The target is tail completion protein gp17 from Cyclobacteriaceae, or possibly one domain of it.

Target sequence: MKVEEIIYSILFADVNINNIVGNNIFPIRAAQGKNLPFITYTVTSIEPNAGKREVSAFDTYMIDIDIFSATFSQLISLVDSVRENFEAVNFESDGVGVEFDFLNIKEDYKNDAQLFNKTVSIIGHYYSV

Starting minibinder: QRPSLNQILRFVFLFDRLKDENGKVSKEQMKEILKEIGVDYKDDEEFDYFFDEAKKKFGDEDPDDFLDFQMAPYVMVQIARNR

Predicted complex (target, then binder):
């Protein structure tokens, strides 16, 4: 799916993220048994917008980027970089448009492994021009 | 130093258009993508070095000349950072 490829490539290309996690950026389904630090991404919902005009339809993507780290300072650095990469993104190419924006940051309190974890949630719009 | 957002997005669109039924692009298609988006490499030796590094990093021990969407961004990013 093109939106997931875009998310992966943006995360992987960020210098701060890459220096910290290397290639440990996975779809959530592939994250079991991974060494810290790592990042997972998942599309939590896709909602079509088949608006009244049908000539301009787009899909809205809800995306969670989960960040796992052994230290709090490293976690915060990663969170800041992830947020910055997806805040107010707008791009059109090859008859396709992509928009991303930051929604919120959540903490995960259900971690028995004594990990530091935060989730950066983003919204994406993907449409044909 | 790093690919621009424009280069990243164009990379993804070109990869998706060129990928085969297994979700992979050939070595030659990857070179075409890099040229089109403006990520220059010095010569085929530099390209092959990062191509082989991607195969090792992602645990692809099978020696084919194809890149999936996890390996291909590695090649793009490493070449861009090498400039």
């Amino acid at each position: 799916m093109k939106v997931e490829e875009i998310i992966y490539s943006i995360l992987f290309a960020d210098v701060n993220i890459n220096n910290i996690v290397g290639n440990n950026i996975f779809p959530i389904r592939a994250a079991q048994g991974k060494n810290l630090p790592f990042i997972t991404y998942t599309v939590t919902s896709i909602e079509p917008n088949a608006g009244k005009r049908e000539v301009s339809a787009f899909d809205t993507y809800m995306i969670d980027i989960d960040i796992f780290s052994a230290t709090f300072s490293q976690l915060i650095s990663l969170v800041d970089s992830v947020r910055e990469n997806f805040e107010a993104v707008n791009f059109e190419s090859d008859g396709v448009g992509v928009e991303f924006d930051f929604l919120n940051i959540k903490e995960d309190y259900k971690n028995d492994a004594q990990l530091f974890n935060k989730t950066v949630s983003i919204i994406g719009h993907y449409y044909s021009v | 130093q790093r690919p621009s957002l424009n280069q990243i997005l164009r990379f993804v669109f070109l990869f998706d258009r060129l990928k085969d039924e297994n979700g992979k692009v050939s070595k030659e298609q990857m070179k075409e993508i890099l040229k089109e988006i403006g990520v220059d490499y010095k010569d085929d030796e530099e390209f092959d070095y990062f191509f082989d590094e991607a195969k090792k990093k992602f645990g692809d021990e099978d020696p084919d000349d194809f890149l999936d969407f996890q390996m291909a961004p590695y090649v793009m990013v490493q070449i861009a950072r090498n400039r």

All structures and binding effects described here, however plausible, are computed predictions rather than measurements.

## Mutant 1: F13S and Y74I

Introducing F13S and Y74I into the binder made predicted binding much weaker. F13, on helix 1, had rested against target K2, F91, S93, V96 and V98, while Y74, on helix 4, met target F12. The mutant had no reliable bound arrangement. Lost hydrophobic contact was a likely cause, though either mutation could have been responsible.

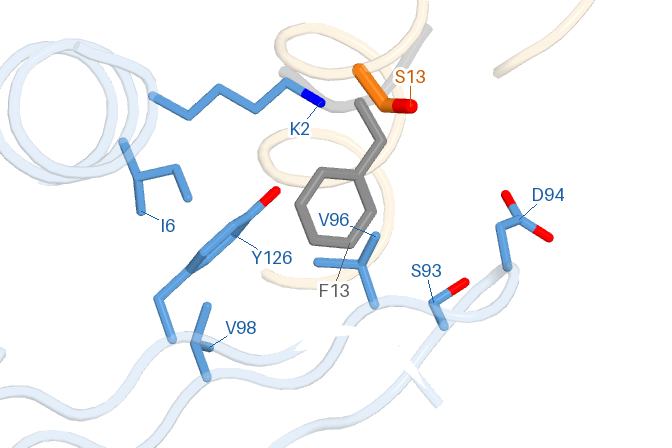
F13S near target K2, V96 and V98, with the old side chain gray, the new one orange and target residues blue. Each close-up shows one of several predicted models, with close polar atoms joined by dashes; the text follows the consensus of the predictions, so the two can differ.

## Mutant 2: L9S

L9S alone was predicted to be severely damaging. This helix 1 leucine had contacted target I6 and F91, and with serine no convincing complex emerged. A small polar side chain probably could not cover those nonpolar residues.

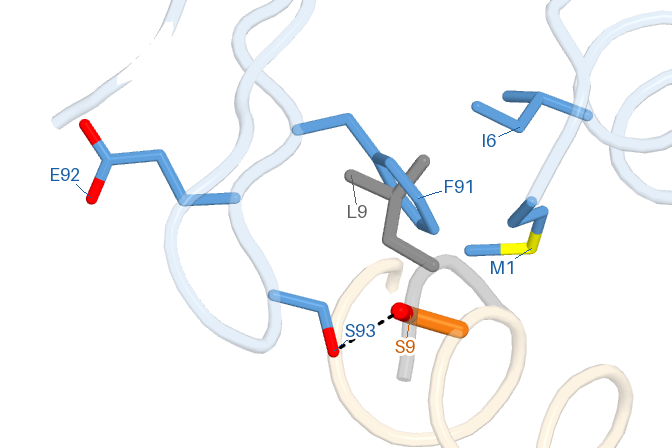
L9S beside target I6 and F91.

## Mutant 3: V77N

With V77N, the modelled interface deteriorated. Valine on helix 4 had touched target F12 and A13, but asparagine kept only A13, suggesting that an amide suited this greasy patch poorly. Elsewhere, binder D16 lost its salt bridge to target K2.

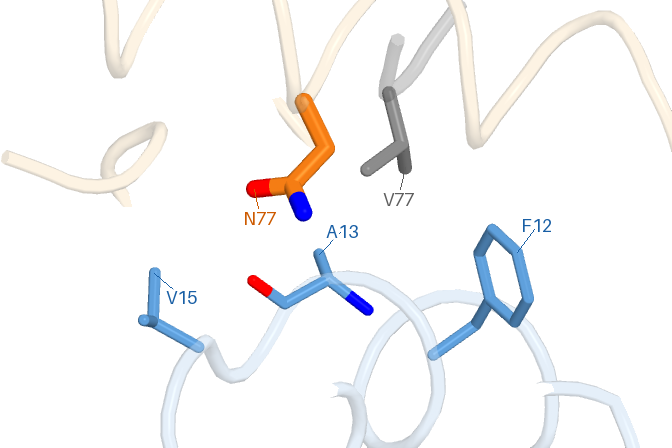
V77N with target F12, A13 and V15.

## Mutant 4: I8W and F15H

The helix 1 mutations I8W and F15H were predicted to diminish binding sharply. I8 had fitted against target S9, I10 and A13, whereas F15 had no consistent partner. The mutant could not be placed with confidence. Crowding by tryptophan was plausible, although F15H might also have disturbed the binder's fold.

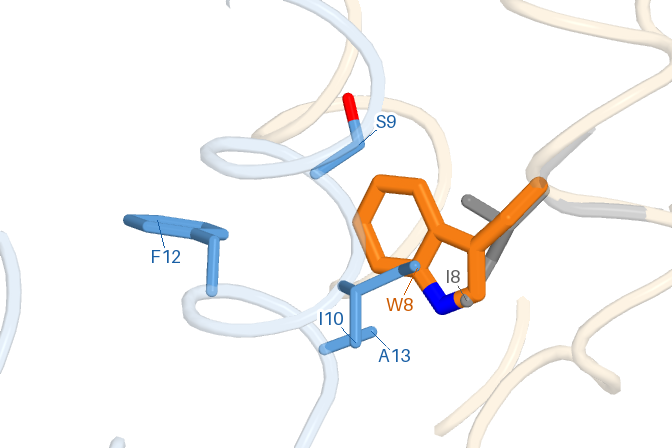
I8W laid onto the incumbent's pose, near target S9, I10 and A13.

## Mutant 5: L5K and Q70D

Predicted binding was far weaker with L5K and Q70D. L5, on helix 1, had lain against target I10 and V89, while Q70, on helix 4, only grazed target Y8. No dependable complex was obtained, perhaps because lysine brought a charge into a hydrophobic contact.

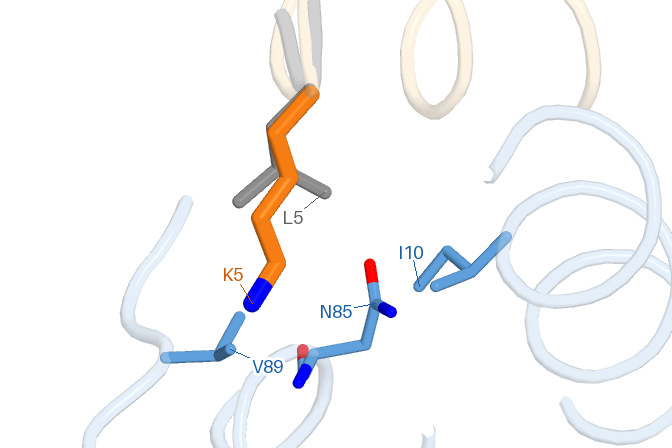
L5K overlaid on the incumbent's pose, with target I10, N85 and V89.

## Mutant 6: V12N and F15P

Together, V12N and F15P were predicted to be damaging. V12, on helix 1, had nestled among target K2, E5 and I6. Asparagine kept the I6 contact, with a backbone hydrogen bond to K2 and a hydrogen bond to target S9. These bonds may not have repaid the cost of burying an amide, or proline, which had no stable target contact, may have strained the helix.

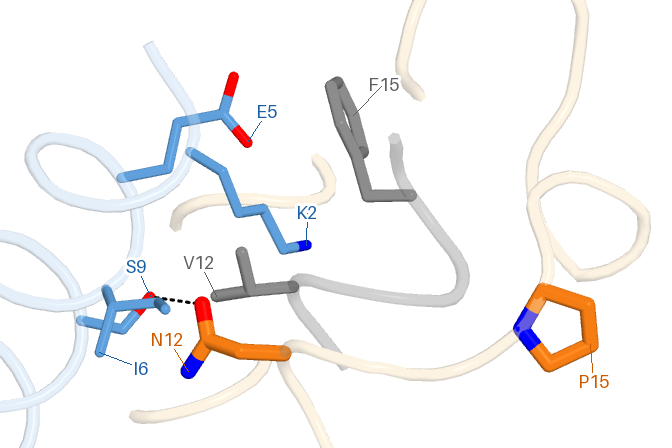
V12N and F15P with target K2, E5, I6 and S9.

## Mutant 7: R2Y and L9H

Combining R2Y with L9H gave weaker predicted binding. Binder loop residue R2 had formed a salt bridge with target D14 and a hydrogen bond with N85; tyrosine instead hydrogen-bonded to target N18 and the F12 backbone. Histidine retained leucine's partners and added target M1, E5 and S9, but the binder shifted and lost contacts along helix 1. The new interactions apparently did not compensate.

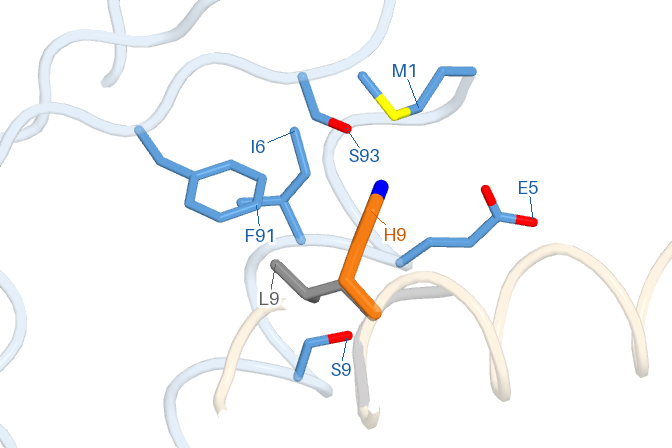
L9H near target I6, S9 and F91, with the old binder laid onto the new pose.

## Mutant 8: V12M

The single mutation V12M made the modelled interface deteriorate badly, leaving no trustworthy binding mode. Methionine is hydrophobic like valine but longer, so the space among target K2, E5 and I6 seemed to demand a compact side chain.

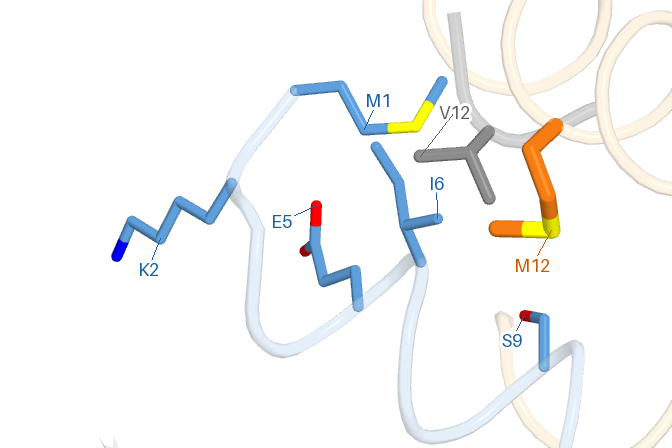
V12M among target K2, E5 and I6.

## Mutant 9: L5M and I8H

L5M with I8H was predicted to diminish binding greatly. Both original residues had leaned on target I10, and the mutant's position was too uncertain to assign new contacts. Histidine's polar ring may have fitted poorly where isoleucine sat, but its effect could not be separated from methionine's.

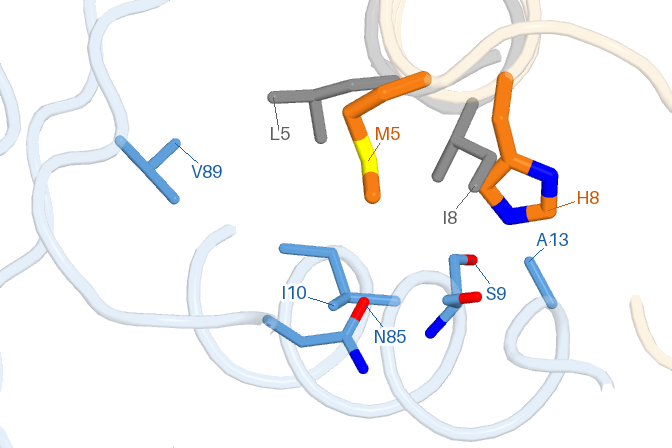
I8H and L5M near target S9, I10, A13 and V89.

## Mutant 10: L9R and F58Y

Much weaker predicted binding followed L9R and F58Y. F58, on helix 3, had contacted target F12 and N23, and tyrosine added only a hydroxyl. Arginine's charge beside target I6 and F91 seemed the likelier problem, though there was no credible complex to inspect.

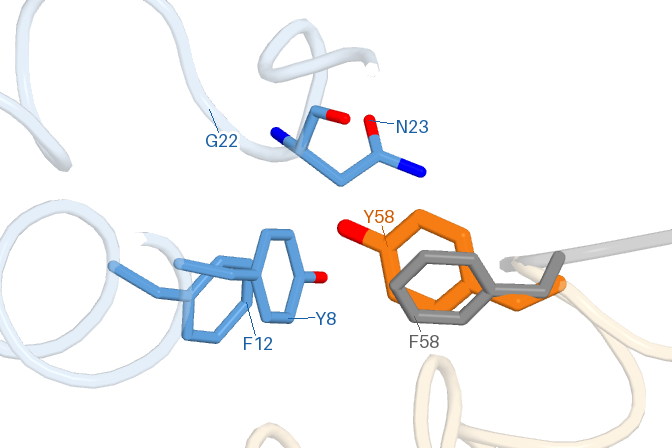
F58Y placed on the incumbent's pose, beside target F12 and N23.

## Mutant 11: K57N and Q70P

The pair K57N and Q70P was predicted to be advantageous, and both mutations entered the incumbent. On helix 3, a backbone hydrogen bond between K57 and target N23 gave way to a glancing contact. Proline, like glutamine before it, merely brushed target Y8, and binder R2 lost its salt bridge with target D14. These contacts did not explain the gain.

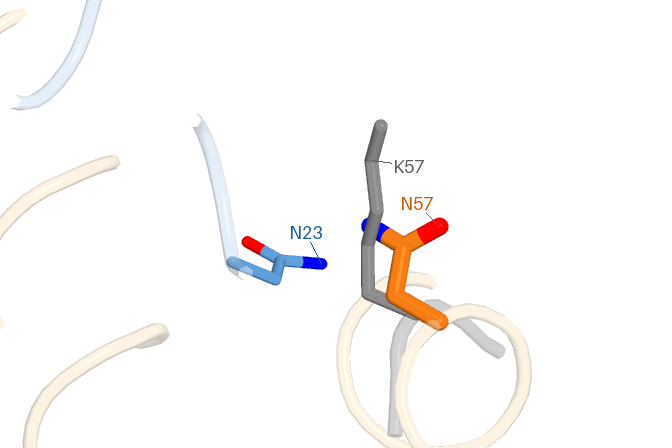
K57N next to target N23.

## Mutant 12: V12R and Y74Q

Adding V12R and Y74Q made predicted binding far weaker, with no well-defined complex. In the incumbent, V12 touched target E5 and I6, and Y74 touched target F12. Arginine was probably too long for the first site despite the nearby acid, while glutamine removed an aromatic surface from the second.

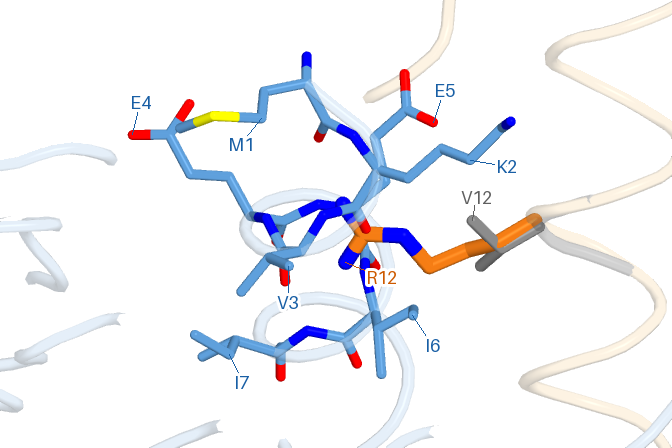
V12R superimposed on the incumbent's pose, near target K2, E5 and I6.

## Mutant 13: I8L and V12I

I8L and V12I were predicted to be highly damaging together. Leucine kept target A13 but lost S9 and I10, while the enlarged residue 12 reached S9 in addition to target E5 and I6. Both mutations preserved hydrophobicity, which suggested that this face of helix 1 also depended on precise size and branching.

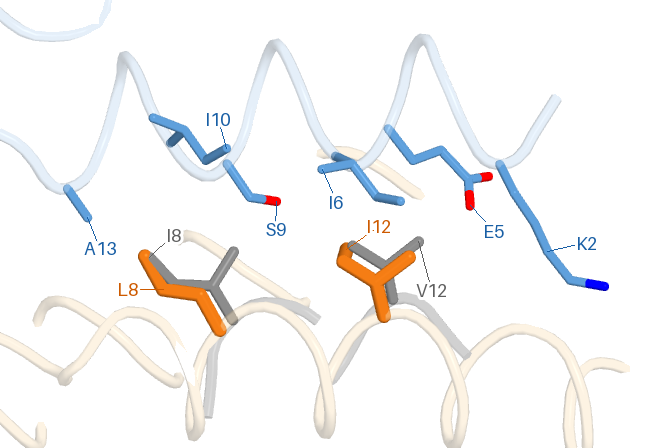
V12I and I8L with target E5, I6, S9, I10 and A13.

## Mutant 14: N6R

N6R was predicted to be tolerated, without a clear gain, and was not kept. Both asparagine and arginine contacted target F91 from helix 1. The added charge found no salt bridge, consistent with the neutral result.

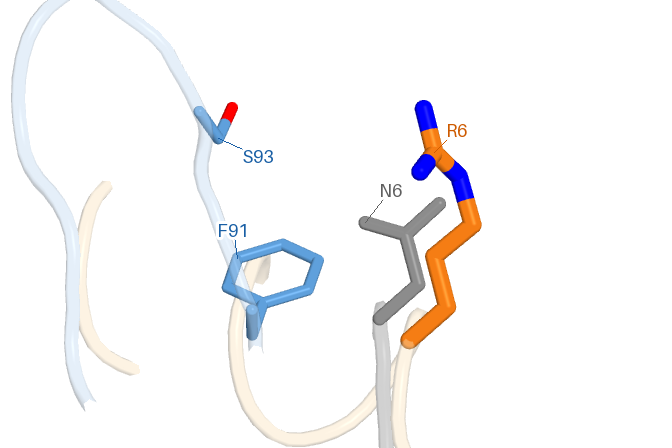
N6R beside target F91 and S93.

## Mutant 15: D16N and P73N

With D16N and P73N, the modelled interface improved greatly, and this mutant became the incumbent. D16, on helix 1, had formed a salt bridge with target K2 but sat close to the negatively charged target E5. Neutral asparagine still touched K2 and replaced that likely repulsion with a hydrogen bond to E5.

On helix 4, N73 preserved proline's contact with target Y8 and added a hydrogen bond to target S9. Binder R10 also gained a salt bridge with target D94. Better polar pairing plausibly explained the result, but neither mutation was tested alone.

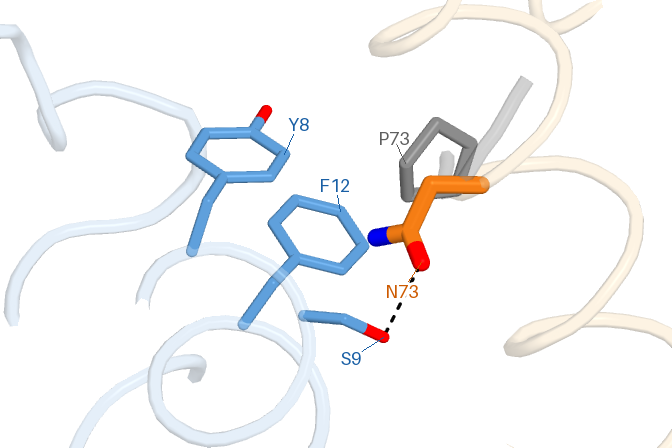
P73N with target Y8, S9 and F12.

## Mutant 16: F13L

F13L was predicted to boost binding and was carried forward. In the incumbent, phenylalanine had touched target K2, V96 and Y126; leucine kept K2 and V96. The aromatic ring thus appeared dispensable. A smaller hydrophobic residue may have settled more comfortably, although the contacts alone did not show why.

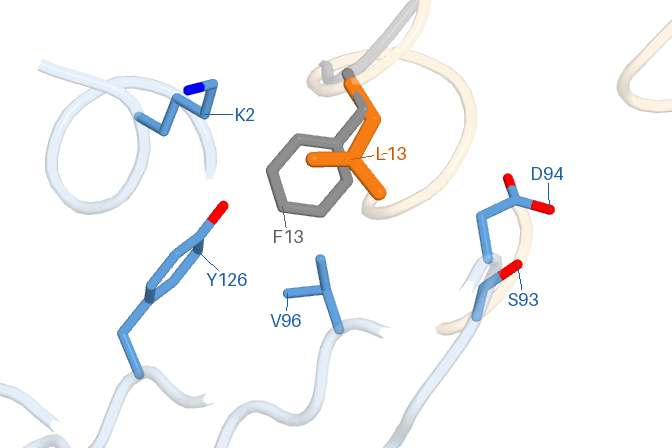
F13L near target K2, V96 and Y126.

## Mutant 17: L13S and R81Q

Predicted binding became weaker with L13S and R81Q. Serine gave up leucine's contacts with target K2 and V96, and binder L9 lost target E92, S93 and V96. On helix 4, glutamine lacked arginine's hydrogen bond to target N18 and only skimmed A13 and V15. Either shortened side chain could have contributed.

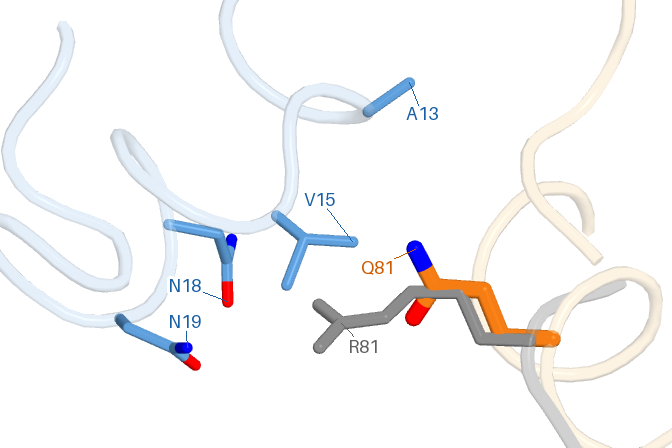
R81Q with target A13, V15 and N18.

## Mutant 18: V12M and Y74W

Under V12M and Y74W, the modelled interface deteriorated severely, and the binder had no reliable placement. Methionine again replaced the valine facing target K2, E5 and I6. Its earlier result suggested that it could account for the loss alone, so tryptophan's effect beside target F12 remained unknown.

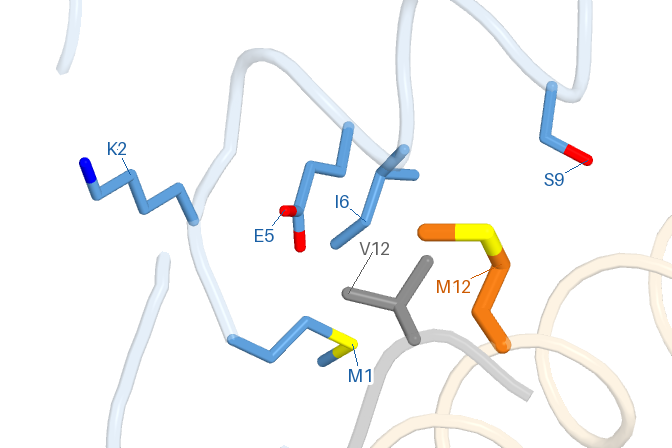
V12M beside target K2, E5, I6 and S9.

## Mutant 19: R10K and N16M

R10K with N16M left predicted binding about the same, and the incumbent stayed. On helix 1, lysine touched target D94 without arginine's salt bridge, and methionine lay against target K2 and E5 without asparagine's hydrogen bond. Added packing, including binder L5 against target V89, may have offset those losses.

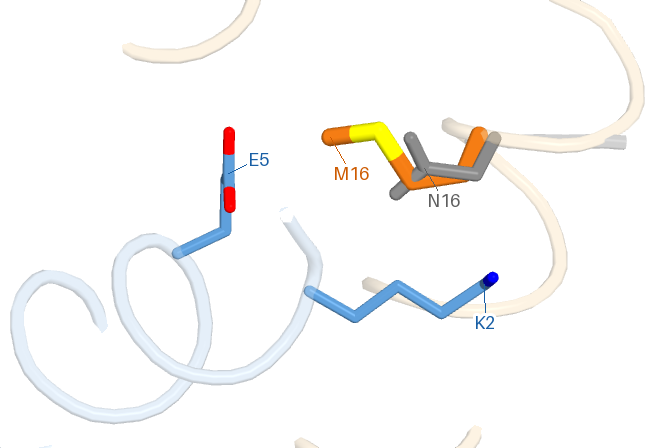
N16M with target K2 and E5.

## The final design and what the target wants

The best design was mutant 16, which carried F13L, D16N, K57N, Q70P and P73N. Its interface was modelled with confidence, and its predicted binding was much stronger than that of the starting design.

Final sequence: QRPSLNQILRFVLLFNRLKDENGKVSKEQMKEILKEIGVDYKDDEEFDYFFDEAKKNFGDEDPDDFLDFPMANYVMVQIARNR

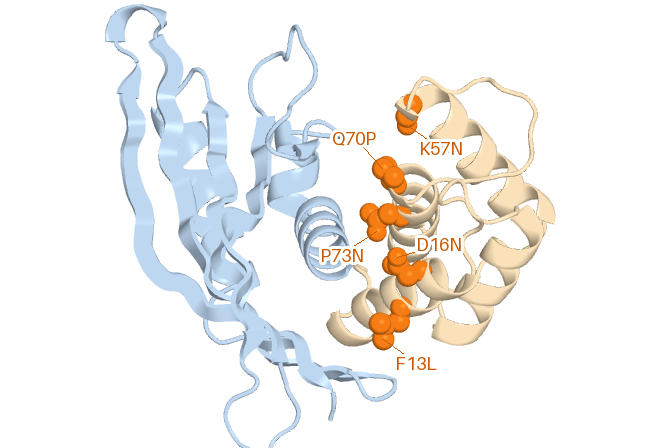
The whole final complex, with the target pale blue, the binder pale orange and side chains that differ from the start as orange spheres.

The predictions favored a closely fitted hydrophobic face on binder helix 1: L5 against target I10 and F91, I8 against S9 and I10, L9 against F91, V96 and V98, and V12 among K2, E5 and I6. Every mutant that altered one of these binder positions fared worse, with the clearest evidence coming from the single mutations at 9 and 12. At binder position 13, leucine was preferred to phenylalanine. On helix 4, Y74 and V77 covered target F12, although Y74 was never varied alone.

Around this core, the predictions favored an uncharged residue at binder position 16 near target E5, together with a hydrogen-bonding asparagine at 73 near target S9. Binder arginines 2, 10 and 81 paired with target D14, D94 and N18, respectively, and the binder's N57 and P70 helped as a pair for unclear reasons. Positions 6, 10 and 16 allowed some variation.

The models argued against longer side chains at binder position 12, serine at 9 and asparagine at 77. Less directly, the paired mutations discouraged charges at 5 or 9, serine at 13 and reshaping the isoleucine at 8.